Student: The target is a carrier domain-containing protein from Gammaproteobacteria: MTDYQEYLDFLYSALAFQNKKQLVLSEDTALVADMGLSSLEVMEFIEKIEDHFDISIPLNILPDVNTIGDLAKKVRELNL

The starting nanobody, numbered sequentially, is: EVQLVESGGGLVQAGGSLRLSCVASGIISSTSLMAWYRQPPGNERDWVATIIRESANYADSVKGRFTVSRDNAKNTLYLQMNSLEPEDTATYYCWDQELQIWGQGTLVTVSS

Modelled complex:
């Protein structure tokens, strides 16, 4: 079972290219509100996660996933 | 402040068709993901369809029967619903990802 911090670290790494504002990323960082990601960038990010963990992230959760931490928790649940 | 307003819901018999519209009161990014969700009476919200630019995706339960489309010049998202079934009964909501806003919903009731 992958530790929660390992999920966070992967998400931080996967966002490095899209972190144009060079924010110090944390689990409380919002993908849209703080980082300013477009829908395309968010969906590309989700695709990287799905490919890395070999999972499917259901679209039901999109409106509920706001921060990097929100997404990391969902990814961990799906990868168990 | 941008608002989304759904319309086109109503009562229809099984096998019938409806077309839902979602009109934005202001400018929506032409590249923002927009989506339809539905909430059946007494149940949790379900994903129905998404569209980003020209790429559409559908829940398995509606694939082949529903079509999402978008007219960026009119700031309008559409959902064409064909071959309606009683289990399609729900309040249908549109959602815009980049603005993080919901419409108020439009009720669709499919009777057998």
């Amino acid at each position: 079972m992958t530790d929660y911090q390992e999920y966070l670290d992967f998400l931080y790494s996967a966002l490095a290219f899209q972190n144009k504002k060079q924010l110090v990323l944390s689990e409380d960082t919002a993908l849209v509100a703080d980082m300013g990601l477009s829908s395309l960038e968010v969906m590309e990010f989700i695709e990287k996660i799905e490919d890395h963990f070999d999972i499917s992230i259901p679209l039901n959760i999109l409106p509920d996933v706001n921060t990097i931490g929100d997404l990391a928790k969902k990814v961990r649940e799906l990868n168990l | 402040e941008v608002q989304l307003v759904e319309s086109g819901g109503g009562l229809v018999q099984a096998g019938g068709s409806l077309r839902l519209s979602c009109v934005a009161s202001g400018i929506i990014s032409s590249t923002s993901l927009m989506a339809w969700y539905r909430q059946p009476p007494g149940n949790e919200r379900d994903w129905v369809a998404t569209i980003i630019r020209e790429s559409a995706n559908y829940a398995d339960s509606v694939k082949g029967r529903f079509t999402v489309s978008r007219d960026n010049a009119k700031n309008t998202l559409y959902l064409q619903m064909n071959s309606l079934e009683p289990e399609d009964t729900a309040t249908y909501y549109c959602w815009d990802q980049e603005l993080q806003i919901w419409g108020q919903g439009t009720l669709v009731t499919v009777s057998s």

Tutor: All structures and outcomes here are computed predictions, with no experimental confirmation.

Student: The binder's Trp95, in CDR3, rests against target Leu62 and Pro63. What is expected of Trp95Ala relative to the starting design, our reference?

Tutor: Binding is likely much impaired, and the model cannot place the binder reliably. A methyl group probably cannot cover this hydrophobic patch as the broad indole ring does.

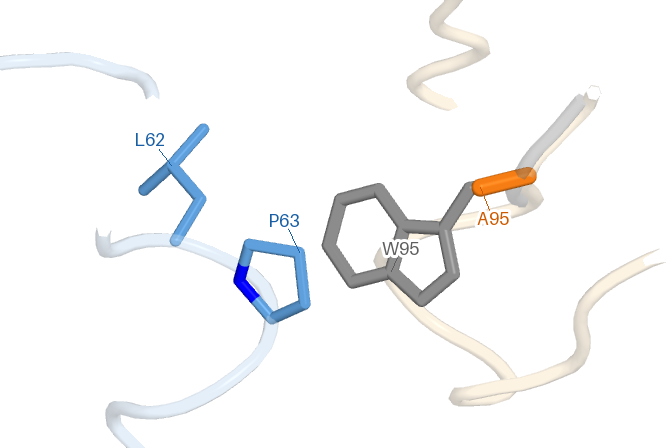
Trp95Ala overlaid on the reference pose, with the old side chain gray, the new one orange, and target Leu62 and Pro63 blue. The close-ups each come from a single predicted structure, whose polar contacts are dashed; some don't hold up in repeat predictions, and the text doesn't count them.

Student: Glu98, in CDR3, contacts target Ser38 and Ser39 and hydrogen-bonds to the Ser39 backbone. Does Glu98Arg make a stronger partner?

Tutor: No, a weaker one is predicted, with no dependable pose. Arginine is longer and cannot accept a hydrogen bond through its side chain, which may suit these serines poorly.

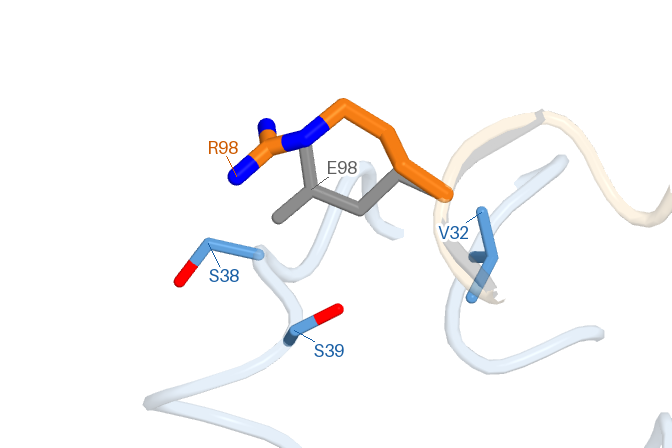
Glu98Arg overlaid on the reference pose, near target Val32, Ser38 and Ser39.

Student: Ile52, in CDR2, lies against target Ser39 and Leu40. How does Ile52Glu change predicted affinity?

Tutor: It holds steady, so the reference stays. Glutamate only grazes those residues and target Met43, suggesting that isoleucine's packing contributes little.

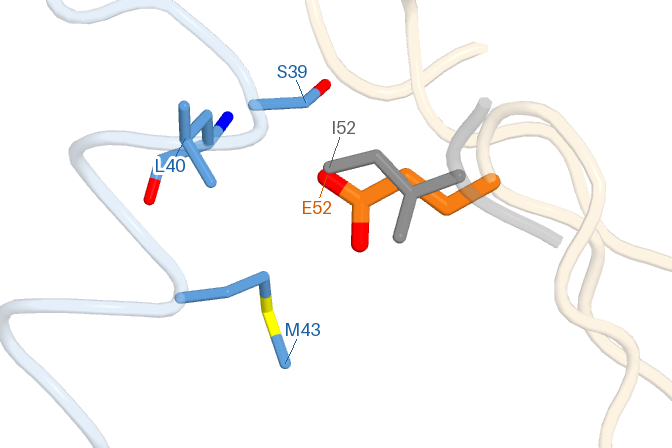
Ile52Glu beside target Ser39, Leu40 and Met43.

Student: How should Trp95Ser rank, replacing the ring that covers target Leu62 and Pro63?

Tutor: Below the reference in predicted binding, with an uncertain pose. Like alanine, serine probably leaves the patch uncovered.

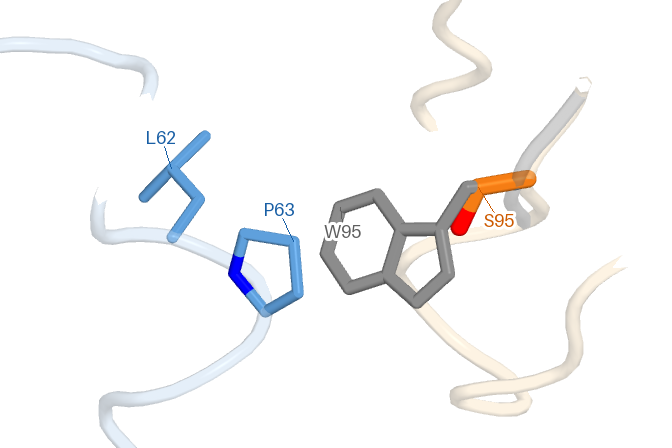
Trp95Ser overlaid on the reference pose, near target Leu62 and Pro63.

Student: Ser32, in CDR1, just brushes target Ser39. What is the expected outcome of Ser32Lys?

Tutor: Binding is likely severely impaired, and no reliable pose emerges. So light a contact does not explain this, though a long, charged side chain might crowd the interface or disturb the loop.

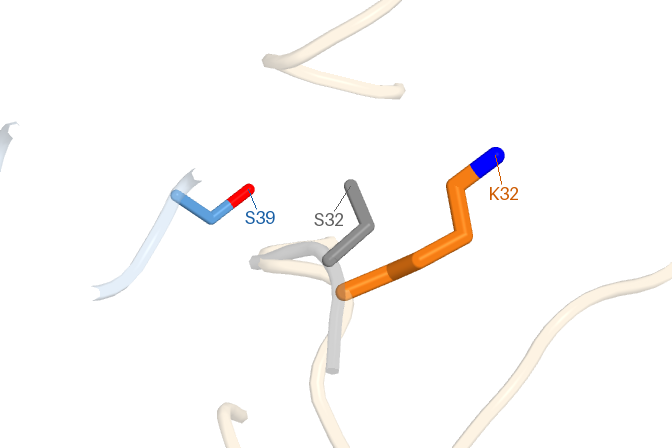
Ser32Lys near target Ser39.

Student: Its neighbor Thr31 also skims target Ser39. Does Thr31Asp give the target a stronger partner?

Tutor: Yes, a stronger one is predicted, and it becomes the reference. Aspartate makes the same marginal contact, so the contacts leave the gain unexplained.

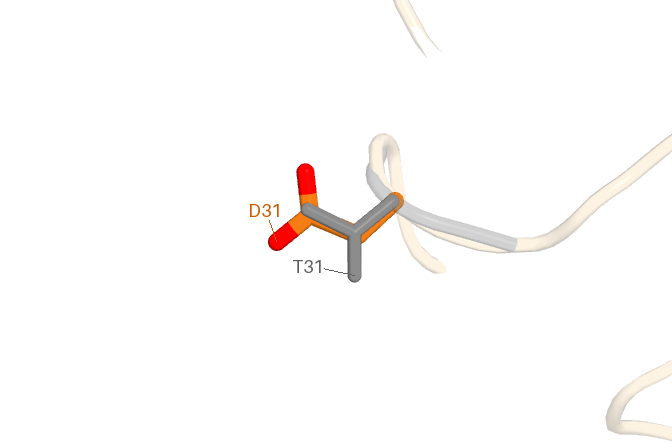
Thr31Asp, with no target residue close enough to be drawn.

Student: Leu33, in CDR1, leans on target Met43, and its backbone hydrogen-bonds to target Ser39. What does Leu33Glu do to predicted affinity?

Tutor: It falls sharply, and the binder's placement becomes uncertain. Burying a charge against methionine is probably costly.

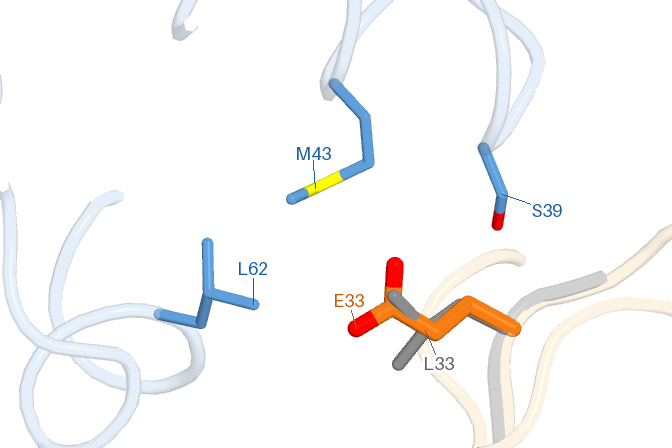
Leu33Glu overlaid on the reference pose, near target Ser39, Met43 and Leu62.

Student: Where does Ile52Leu rank, altering the side chain against target Ser39 and Leu40?

Tutor: Above the reference in predicted binding, so it is carried forward. Leucine packs against Leu40, and binder Leu33 now reaches target Leu62. Moving the branch away from the backbone may let nearby hydrophobic groups fit together better.

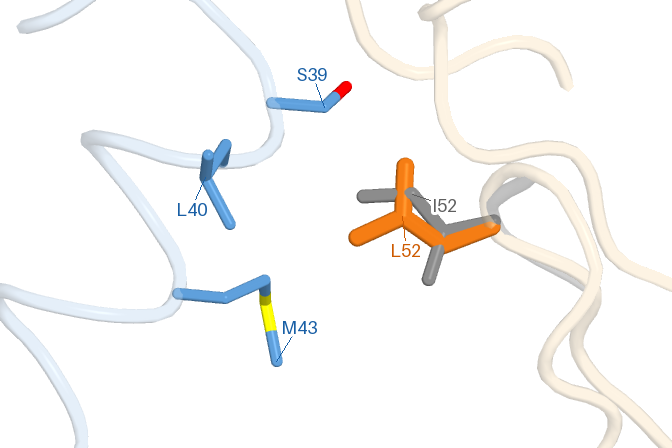
Ile52Leu beside target Ser39, Leu40 and Met43.

Student: Gln100, in CDR3, has only glancing contact with target Val32 and Asn66. What is expected of Gln100Phe?

Tutor: Binding is likely improved, and this is the new reference. The ring settles against target Pro63, Val65 and Asn66, plausibly extending the hydrophobic contact around the proline.

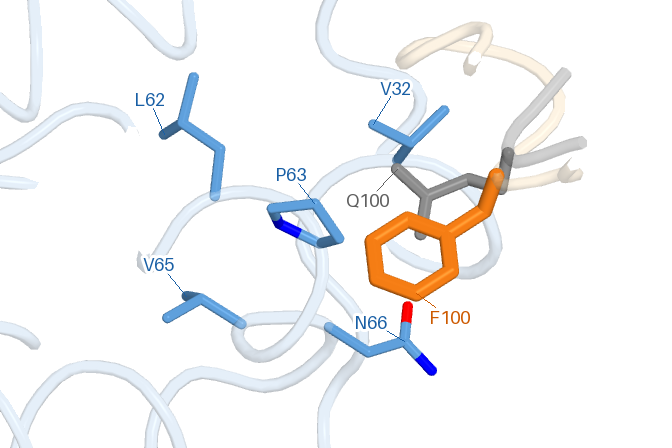
Gln100Phe with target Val32, Leu62, Pro63, Val65 and Asn66.

Student: Glu98 starts out against target Ser38 and Ser39, bonded to the latter's backbone. Does Glu98Gln make a stronger partner?

Tutor: Yes, by prediction, and the reference takes it on. Glutamine keeps the Ser38 contact and hydrogen-bonds to target Ser39 and the Leu37 backbone. Binder Leu52 also gains contact with Ser39, and binder Gln97 with target Val42. An amide both donates and accepts hydrogen bonds, which may explain its advantage over glutamate and arginine.

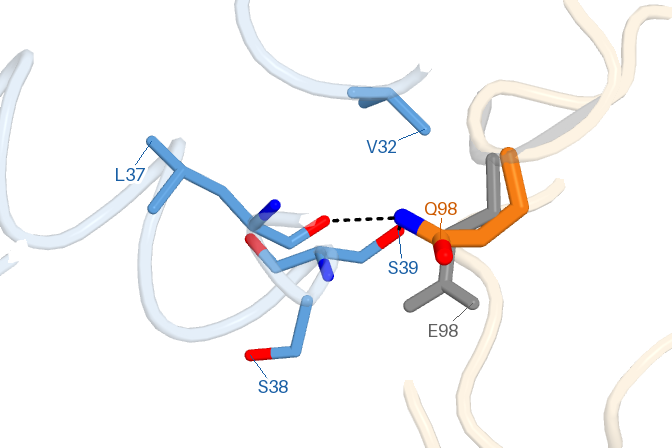
Glu98Gln with target Val32, Leu37, Ser38 and Ser39.

Student: Phe100 covers target Pro63, Val65 and Asn66. How does predicted affinity respond to Phe100Leu?

Tutor: It drops steeply. Leucine merely grazes Asn66, while binder Leu33 loses target Leu62 and binder Gln97 loses target Val42. Hydrophobicity alone seems insufficient without the ring's reach and flat face.

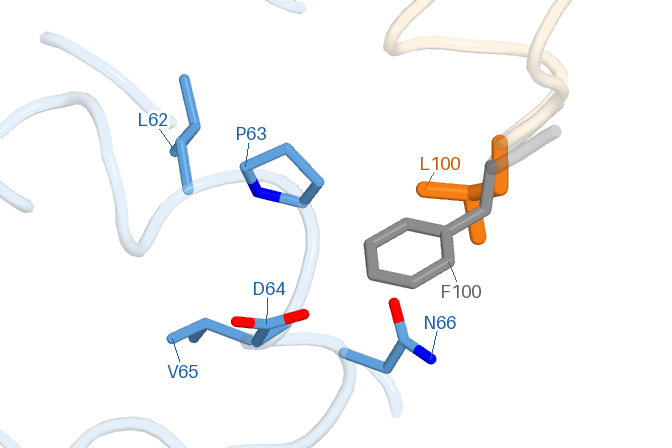
Phe100Leu beside the target stretch from Leu62 to Asn66.

Student: How does Phe100Gln rank, restoring the original residue at that same patch?

Tutor: Far below the reference in predicted binding. Glutamine only skims target Val65 and Asn66. Binder Leu52 and Gln97 lose their contacts with target Ser39 and Val42 respectively, and binder Gln98 loses its bond to Ser39. The ring may therefore steady the wider interface.

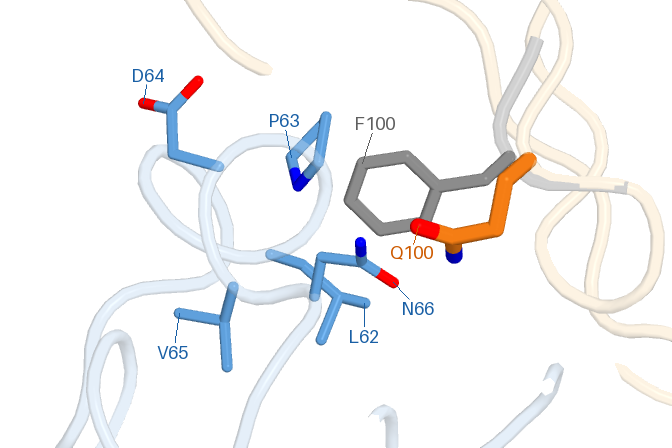
Phe100Gln beside the target stretch from Leu62 to Asn66.

Student: Thr50, in CDR2, lightly touches target Leu59. What is the outlook for Thr50Ala?

Tutor: Binding is likely greatly impaired. Alanine makes no consistent target contact, and binder Leu33 and Gln97 again lose target Leu62 and Val42. Threonine may support neighboring binder side chains, since its own contact seems too small to account for this.

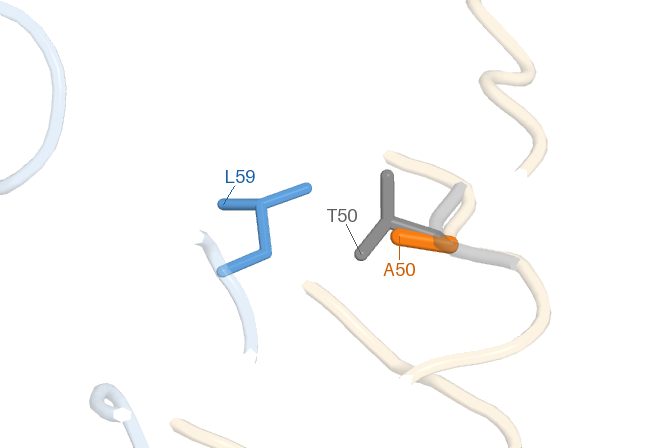
Thr50Ala near target Leu59.

Student: Leu52 sits against target Ser39 and Leu40. Does Leu52Trp offer a stronger partner?

Tutor: No, a much weaker one is predicted. Tryptophan keeps both contacts and reaches target Met43, but binder Leu33 loses that methionine. In the binder's framework, Tyr37 shifts its hydrogen bond from the backbone of target Leu59 to that of Asn60, and Arg45 loses its bond to the Asn60 backbone. Despite some added contacts in CDR3, the bulky ring appears to upset the fit.

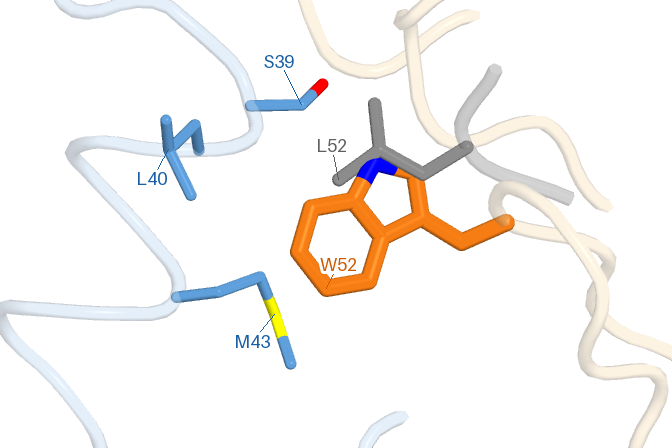
Leu52Trp beside target Ser39, Leu40 and Met43.

Student: What happens to predicted affinity with Trp95Glu, at the contact with target Leu62 and Pro63?

Tutor: It falls a long way, leaving no trustworthy pose. As with alanine and serine, the ring's packing is presumably lost, and here a charge also faces a nonpolar surface.

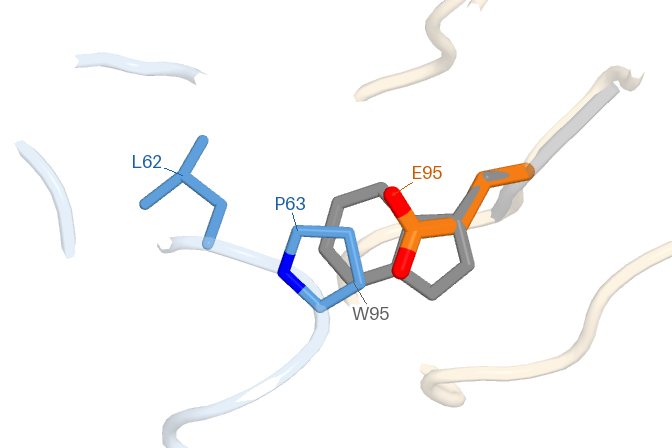
Trp95Glu overlaid on the reference pose, near target Leu62 and Pro63.

Student: Where does Leu52Tyr rank, replacing the leucine against target Ser39 and Leu40?

Tutor: Well below the reference in predicted binding. Tyrosine keeps Ser39 but loses Leu40, and binder Gln97 slips off target Val42. With glutamate tolerated and both aromatics disfavored, size and shape seem to matter more here than polarity.

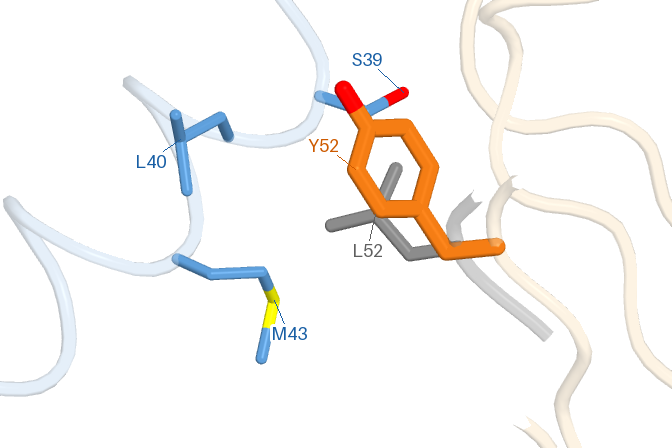
Leu52Tyr beside target Ser39, Leu40 and Met43.

Student: Gln97, in CDR3, hydrogen-bonds to target Ser39 and packs against it and Val42. What is expected of Gln97Glu?

Tutor: Binding is likely heavily impaired. The pose shifts, and glutamate holds no steady target contact. Binder Leu33 loses target Leu62, and binder Arg45 loses its bond to the target Asn60 backbone. The site probably needs the amide's hydrogen-bond donor, or tolerates a buried charge poorly.

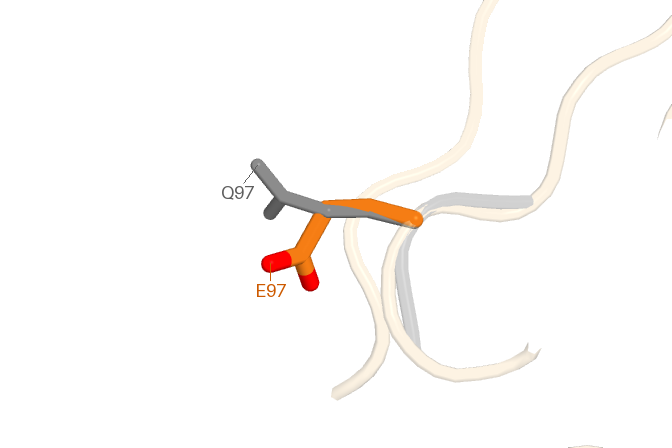
Gln97Glu, with the old binder overlaid on the new pose and no target residue close enough to be drawn.

Student: Which design is best overall?

Tutor: Thr31Asp + Ile52Leu + Glu98Gln + Gln100Phe, which has a confidently modelled interface and is predicted to bind far better than the start: EVQLVESGGGLVQAGGSLRLSCVASGIISSDSLMAWYRQPPGNERDWVATILRESANYADSVKGRFTVSRDNAKNTLYLQMNSLEPEDTATYYCWDQQLFIWGQGTLVTVSS

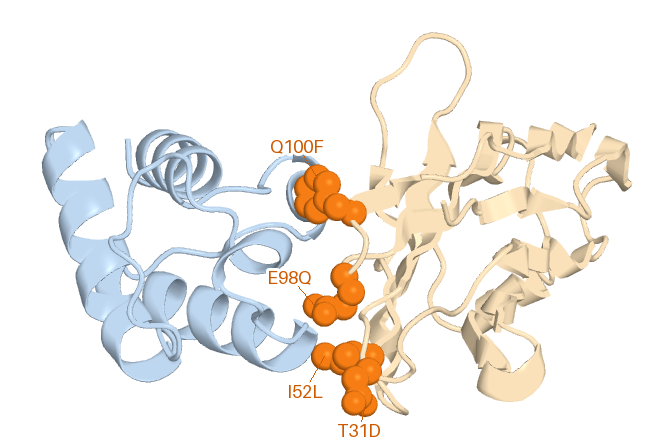
The final complex, with the target pale blue, the binder pale orange and the mutated side chains as orange spheres.

Student: What does this target want from a binder?

Tutor: The predictions favor aromatic cover around target Leu62, Pro63 and Val65, supplied by binder Trp95 and Phe100. Around target Ser39 they favor neutral amides, binder Gln97 and Gln98. Binder Leu33 and Leu52 provide medium-sized hydrophobic groups for target Met43 and Leu40. Binder Asp31, Ser32 and Thr50 are also preferred to the alternatives tried, though they make little direct contact.

The binder's framework residues Tyr37, Arg45, Trp47 and Trp102 meet the target between Leu59 and Asp64, where Arg45 forms a salt bridge, but no mutation tests them.

In the binder, the predictions argue against replacing the rings at 95 and 100 with smaller side chains, against aromatics at 52 and alanine at 50, against glutamate at 33 or 97, and against long positive side chains at 32 or 98.